# Tuning a helical minibinder against a Zixibacteria ABM domain

The starting design was an 87-residue minibinder that rested its second and third helices, and the loop between them, against an ABM domain-containing protein from unclassified candidate division Zixibacteria.

Target sequence: MPLSKPFILTIGCKIWPEKQKQYVKLMQQIASLSKKSKYLSSFQLWNNLEDPEVYIERYEYKSRQHYNRFKKDKKELKKFMPLVEELKKIISQKDIQQNLWHKLF

Starting binder sequence: MSMSQPEAKARLAELIGQAEELVEKAYKNGVTEEDDREANRIYNEARELFEEIEFDDPNDAMLYIELIFFRADFLELKRKSEERRRQ

Every structure and binding outcome here came from computation, and none was measured.

Binder helix 3 supplied most of the hydrophobic contact. Its A61, M62, Y64 and I65 covered a patch formed by target L77, M81 and V84, while its F69 lay against target Y67, F70 and K71. Farther along, binder D73 and E76 formed salt bridges with target K71 and R64, respectively. Helix 2 and the loop hydrogen-bonded around target K88, Q93 and K94.

Mutations always refer to the binder, and each variant was compared with the baseline, the best design up to that point.

## I53T

With I53T, predicted binding fell steeply. This loop residue hydrogen-bonded to target K88 through its backbone, and threonine kept that bond. Nearby contacts shifted, however: binder Y43 moved from target Q98 to D95, and binder F55 left target E85. The isoleucine side chain may have helped hold the loop in shape.

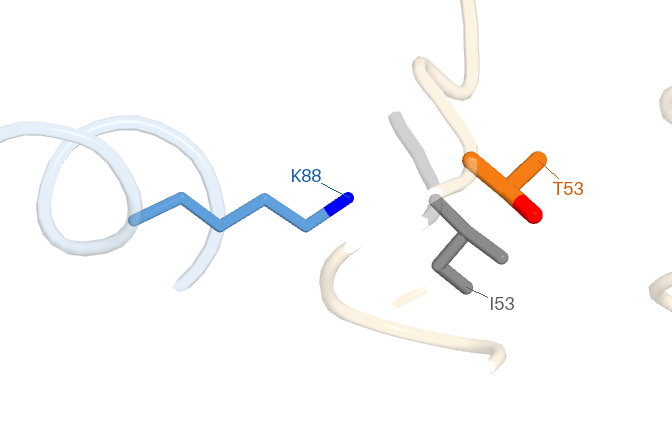
I53T beside target K88, with the old side chain gray, the new one orange and target residues blue, as in all close-ups. Only one of the repeated predictions is pictured each time, with dashes for its possible hydrogen bonds; only those that persist from model to model count as bonds in the text.

## F50L, F55L, P58D and E76A

Once F50L, F55L, P58D and E76A were in the sequence, predicted affinity was higher. In helix 2, L50 kept the backbone bond to target K88 and added packing against K88 and Q93. In the loop, L55 took over the phenylalanine's contacts with target E85 and K88.

In helix 3, D58 packed against target K78 and M81, where proline had only grazed the surface, though its charge came close to the like charge of target E85. A76 gave up the salt bridge to target R64 but stayed against L100. No mutation could be credited alone, and all four entered the baseline.

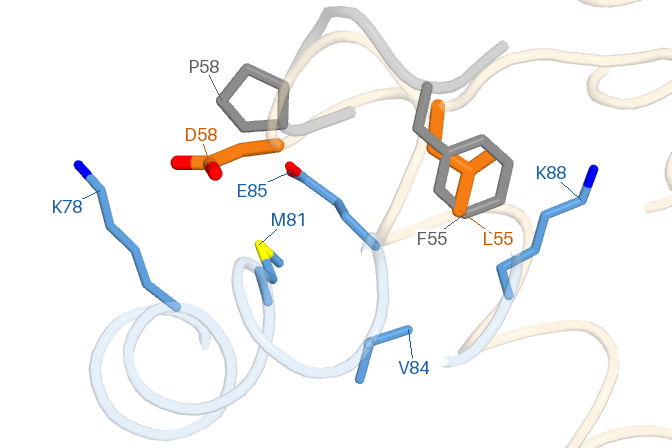
F55L and P58D with target K78, M81, V84, E85 and K88.

## F69V and A72W

For F69V with A72W, the prediction was much weaker binding, with no reliable docked arrangement. Valine would fill little of the space the phenylalanine ring had occupied against target Y67, F70 and K71, while tryptophan might crowd the site where alanine had met target L100. Either could have been responsible.

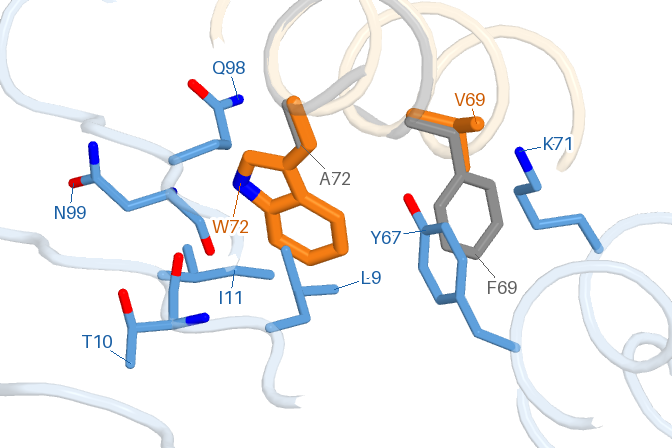
F69V and A72W laid onto the earlier pose, near target L9, I11, Y67, K71 and Q98.

## L55F, D57N, Y64L and I65V

Under L55F, D57N, Y64L and I65V, computed affinity dropped sharply, and the binder's placement became uncertain. Y64 had packed on target V84, K88 and Q93 and hydrogen-bonded to Q93, and I65 had also touched V84. Shrinking both may have left that patch poorly covered. The loop mutations, both near target E85, could have contributed too.

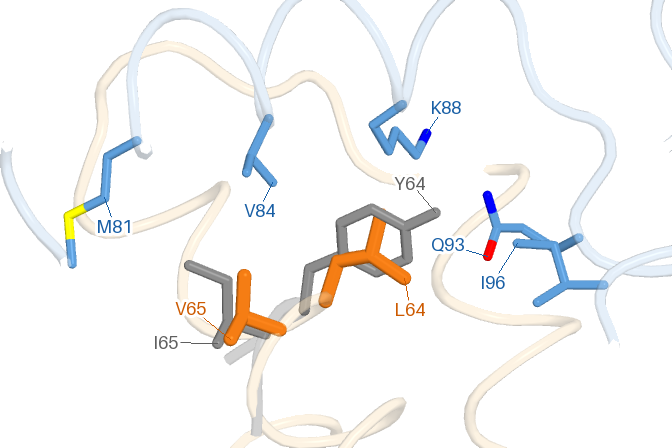
Y64L and I65V superimposed on the earlier pose, with target M81, V84, K88, Q93 and I96.

## D56T and Y64M

D56T and Y64M produced tighter predicted binding. M64 kept the packing on target V84 and K88 without the tyrosine's hydrogen bond to Q93, so that bond appeared dispensable. T56 brushed target E85, where the aspartate had made no consistent contact. Binder E51 also gained a hydrogen bond to target S92, and binder I65 regained contact with target M81.

A flexible methionine may have let the helix settle, and removing an acid near target E85 may have eased repulsion. Both mutations were carried forward.

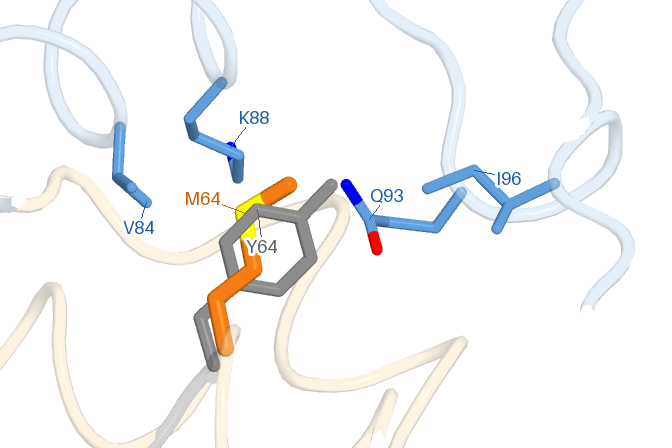
Y64M among target V84, K88, Q93 and I96.

## R47W, L50D, A72L and D73Y

The model returned severely impaired binding for R47W, L50D, A72L and D73Y, and could not place the binder with confidence. Tryptophan replaced an arginine that had bonded to the backbone of target K94, and aspartate put a charge where leucine had packed on target K88 and Q93. Leucine added bulk by target L100, and tyrosine removed the charge that had paired with target K71. The blame could not be apportioned.

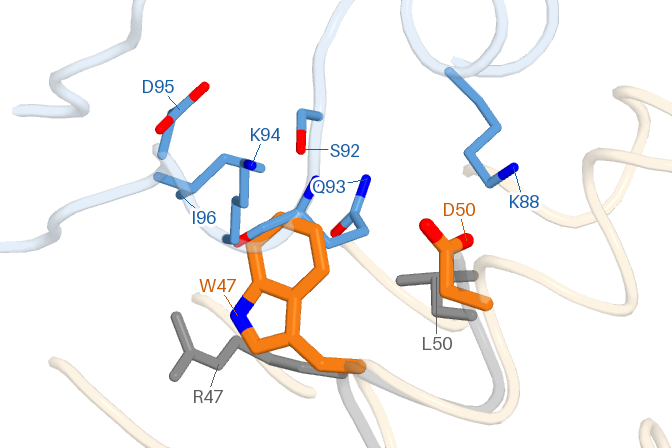
L50D and R47W laid onto the earlier pose, beside target K88 and S92 through I96.

## E51A

After E51A, modelled binding moved far downward, leaving no dependable pose. This helix 2 glutamate had hydrogen-bonded to target S92 and the backbone of Q93. A methyl side chain cannot make such bonds, and since the mutation came alone, it pointed to E51 as a polar anchor.

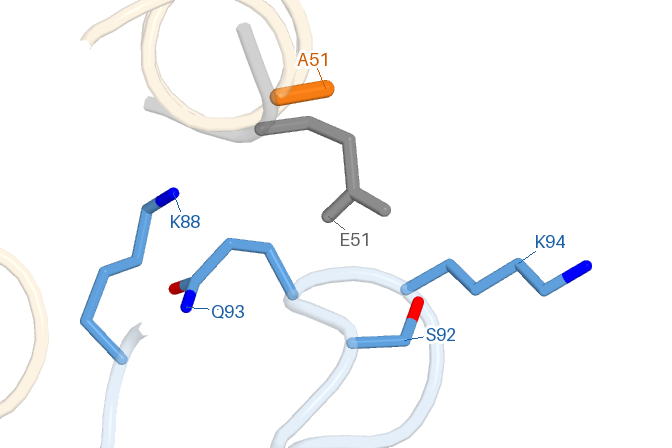
E51A on the earlier pose, with target K88, S92, Q93 and K94.

## I53L, F69Y, D73F and A76K

With I53L, F69Y, D73F and A76K in place, predicted affinity was far lower and the docking unresolved. D73F removed the side chain that had bonded to target Y67 and K71, and F69Y added a hydroxyl against the same part of the target. A76K brought positive charge near target R64, while I53L altered the loop beside target K88. Each was a plausible liability.

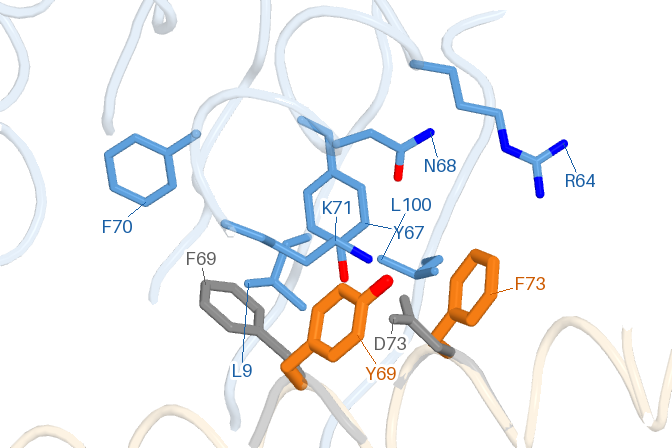
F69Y and D73F overlaid on the earlier pose, near target R64, Y67, F70, K71 and L100.

## L75Q

For L75Q, the call was essentially no change in predicted binding. This helix 3 leucine had only skimmed target Q98, and glutamine made no lasting contact. Despite small shifts elsewhere, the position seemed peripheral enough to accept a neutral polar residue. The baseline kept leucine.

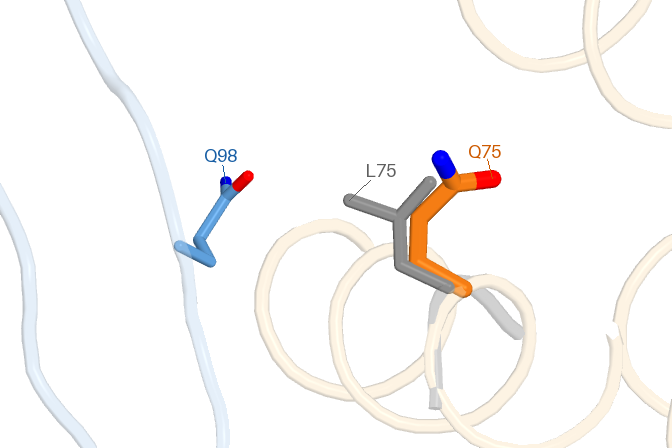
L75Q next to target Q98.

## D58E

Under D58E, computed affinity went down steeply, and no convincing complex emerged. The aspartate had packed on target M81, close to the negative charge of E85. A longer side chain might have worsened that repulsion, but the contacts did not really explain so large an effect from one methylene.

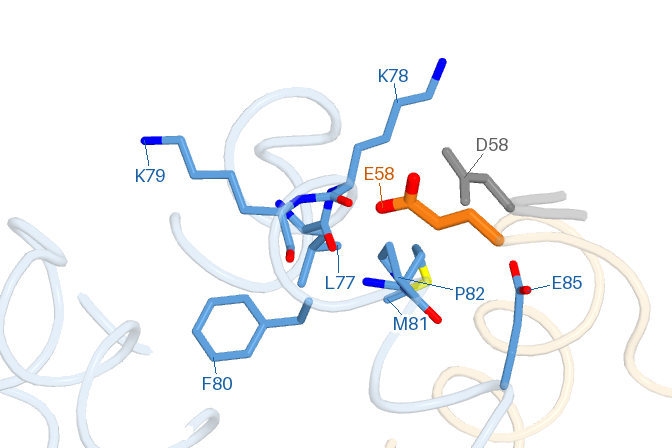
D58E laid onto the earlier pose, beside target L77 through P82 and E85.

## A76R

A76R gave much weaker predicted binding, with the binder's position poorly defined. Alanine had packed on target L100, and the original glutamate had paired with target R64. Since both a small and an acidic residue had been accommodated, repulsion from R64 was a reasonable inference, perhaps compounded by bulk.

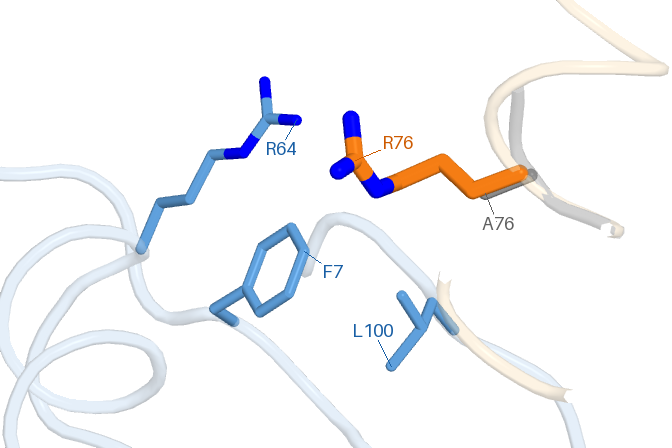
A76R superimposed on the earlier pose, with target F7, R64 and L100.

## L50T and L75E

The model reported impaired binding for L50T with L75E. T50 retained the backbone bond to target K88 but lost the leucine's packing on K88 and Q93, and binder M64 slipped off target V84. E75 found no stable partner. The tolerance of L75Q made position 50 the likelier cause, although the new charge at 75 was not tested separately.

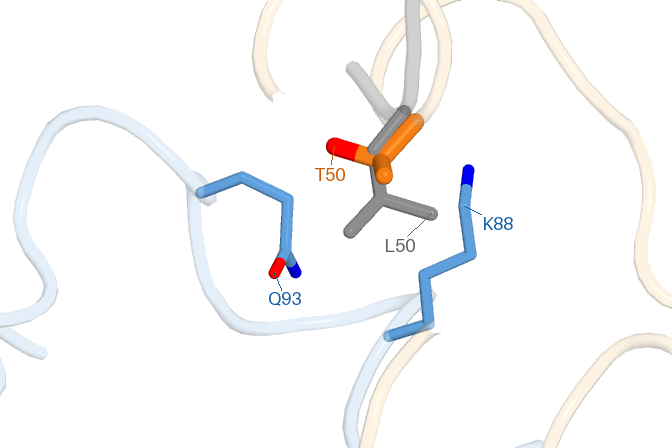
L50T beside target K88 and Q93.

## K80E

With K80E, predicted binding moved upward. The lysine, late in helix 3, had no persistent contact in the baseline and had sat near the like charge of target R64 in the starting design. Glutamate formed a salt bridge with R64, restoring the kind of pairing lost with E76A. That probably outweighed the loss of packing by binder A72 and A76 on target L100, and K80E joined the baseline.

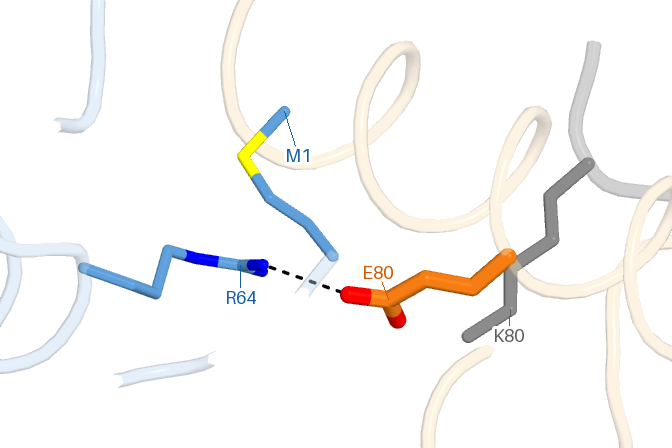
K80E with target M1 and R64.

## I53R

Once I53R was introduced, expected affinity was much lower. The backbone bond to target K88 survived, and the contacts offered no explanation. As with threonine, the cost may have come from losing a hydrophobic side chain that supported the binder's own loop.

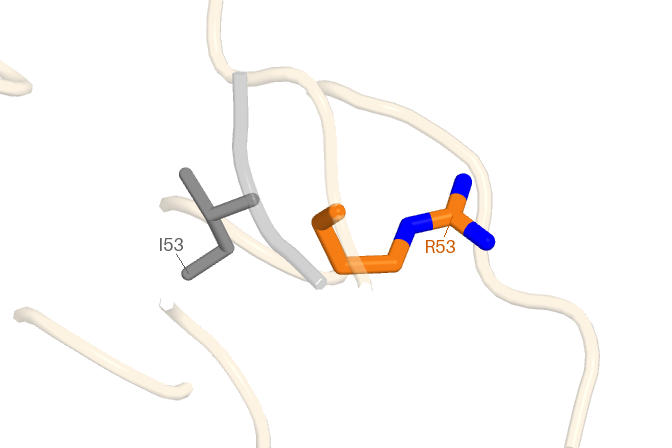
I53R, with no target residue close enough to be drawn.

## D57S and D73S

D57S with D73S was predicted to reduce binding greatly, and yielded no trustworthy pose. D57 had been at the fringe of target E85, whereas D73 had hydrogen-bonded to target Y67 and formed a salt bridge with K71. Serine, shorter and uncharged, could not make that bridge, so D73S was the stronger suspect.

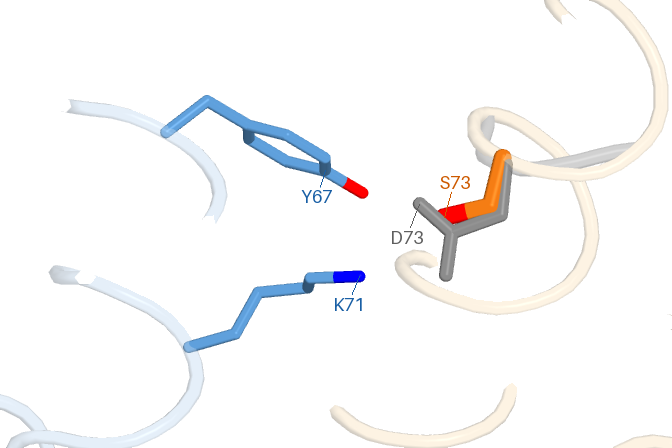
D73S laid onto the earlier pose, facing target Y67 and K71.

## E51F, L55A, D73N and E83D

Under E51F, L55A, D73N and E83D, modelled affinity fell a long way and the docking became unreliable. Phenylalanine could not reproduce the glutamate's hydrogen bonding at target S92 and Q93, and alanine offered less to pack against target E85 and K88. Asparagine lacked the charge to pair with target K71. E83 had scarcely reached target H102, so shortening it probably mattered least.

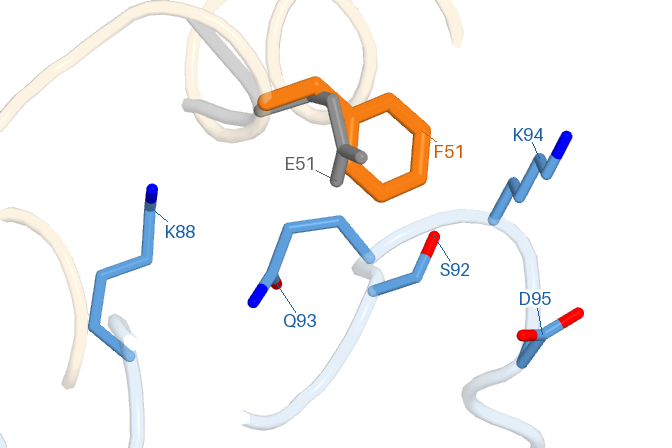
E51F on the earlier pose, with target K88 and S92 through D95.

## D57H, M64F, D73L and E80M

D57H, M64F, D73L and E80M produced far weaker predicted binding, with no well-defined complex. D73L and E80M removed the acids that had paired with target K71 and R64. M64F put a rigid ring against target V84 and K88, and D57H changed the loop near target E85. Losing the salt bridges was a plausible cause, though not an isolated one.

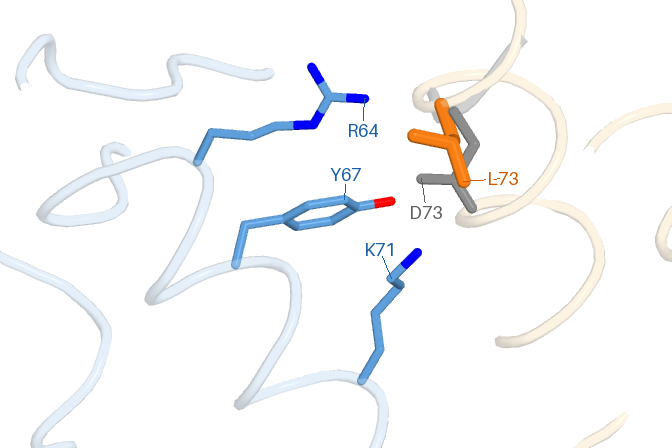
D73L overlaid on the earlier pose, near target R64, Y67 and K71.

## The final design

The best design carried F50L, F55L, D56T, P58D, Y64M, E76A and K80E. Its predicted binding was far better than that of the start, and its interface was modelled with confidence.

Final binder sequence: MSMSQPEAKARLAELIGQAEELVEKAYKNGVTEEDDREANRIYNEARELLEEIELTDDNDAMLMIELIFFRADFLALKRESEERRRQ

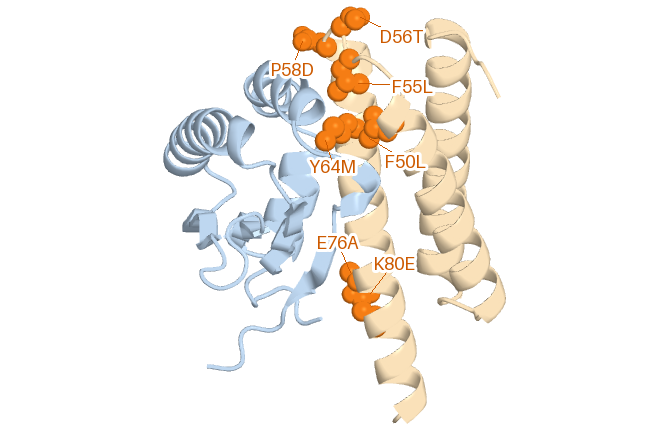
The final complex, with the target pale blue, the binder pale orange and side chains that differ from the start as orange spheres.

## What this target wants

The predictions favored hydrophobic cover for target L77, M81 and V84, supplied by binder A61, M62, M64 and I65, with binder F69 against target Y67, F70 and K71. Leucines at binder 50 and 55 suited the surface around target K88, though most of these packing preferences rested on combined mutations.

Around that core, the predictions favored acids: binder E51 for target S92 and Q93, E80 for target R64, and D73 for target Y67 and K71. Single mutations supported E51 and E80. Every variant replacing D73 fared badly, but each carried other changes.

The model argued against a basic residue at binder 76, lengthening D58 to glutamate, and polar or charged replacements for I53, whose side chain seemed to matter even though its contact with the target ran through the backbone.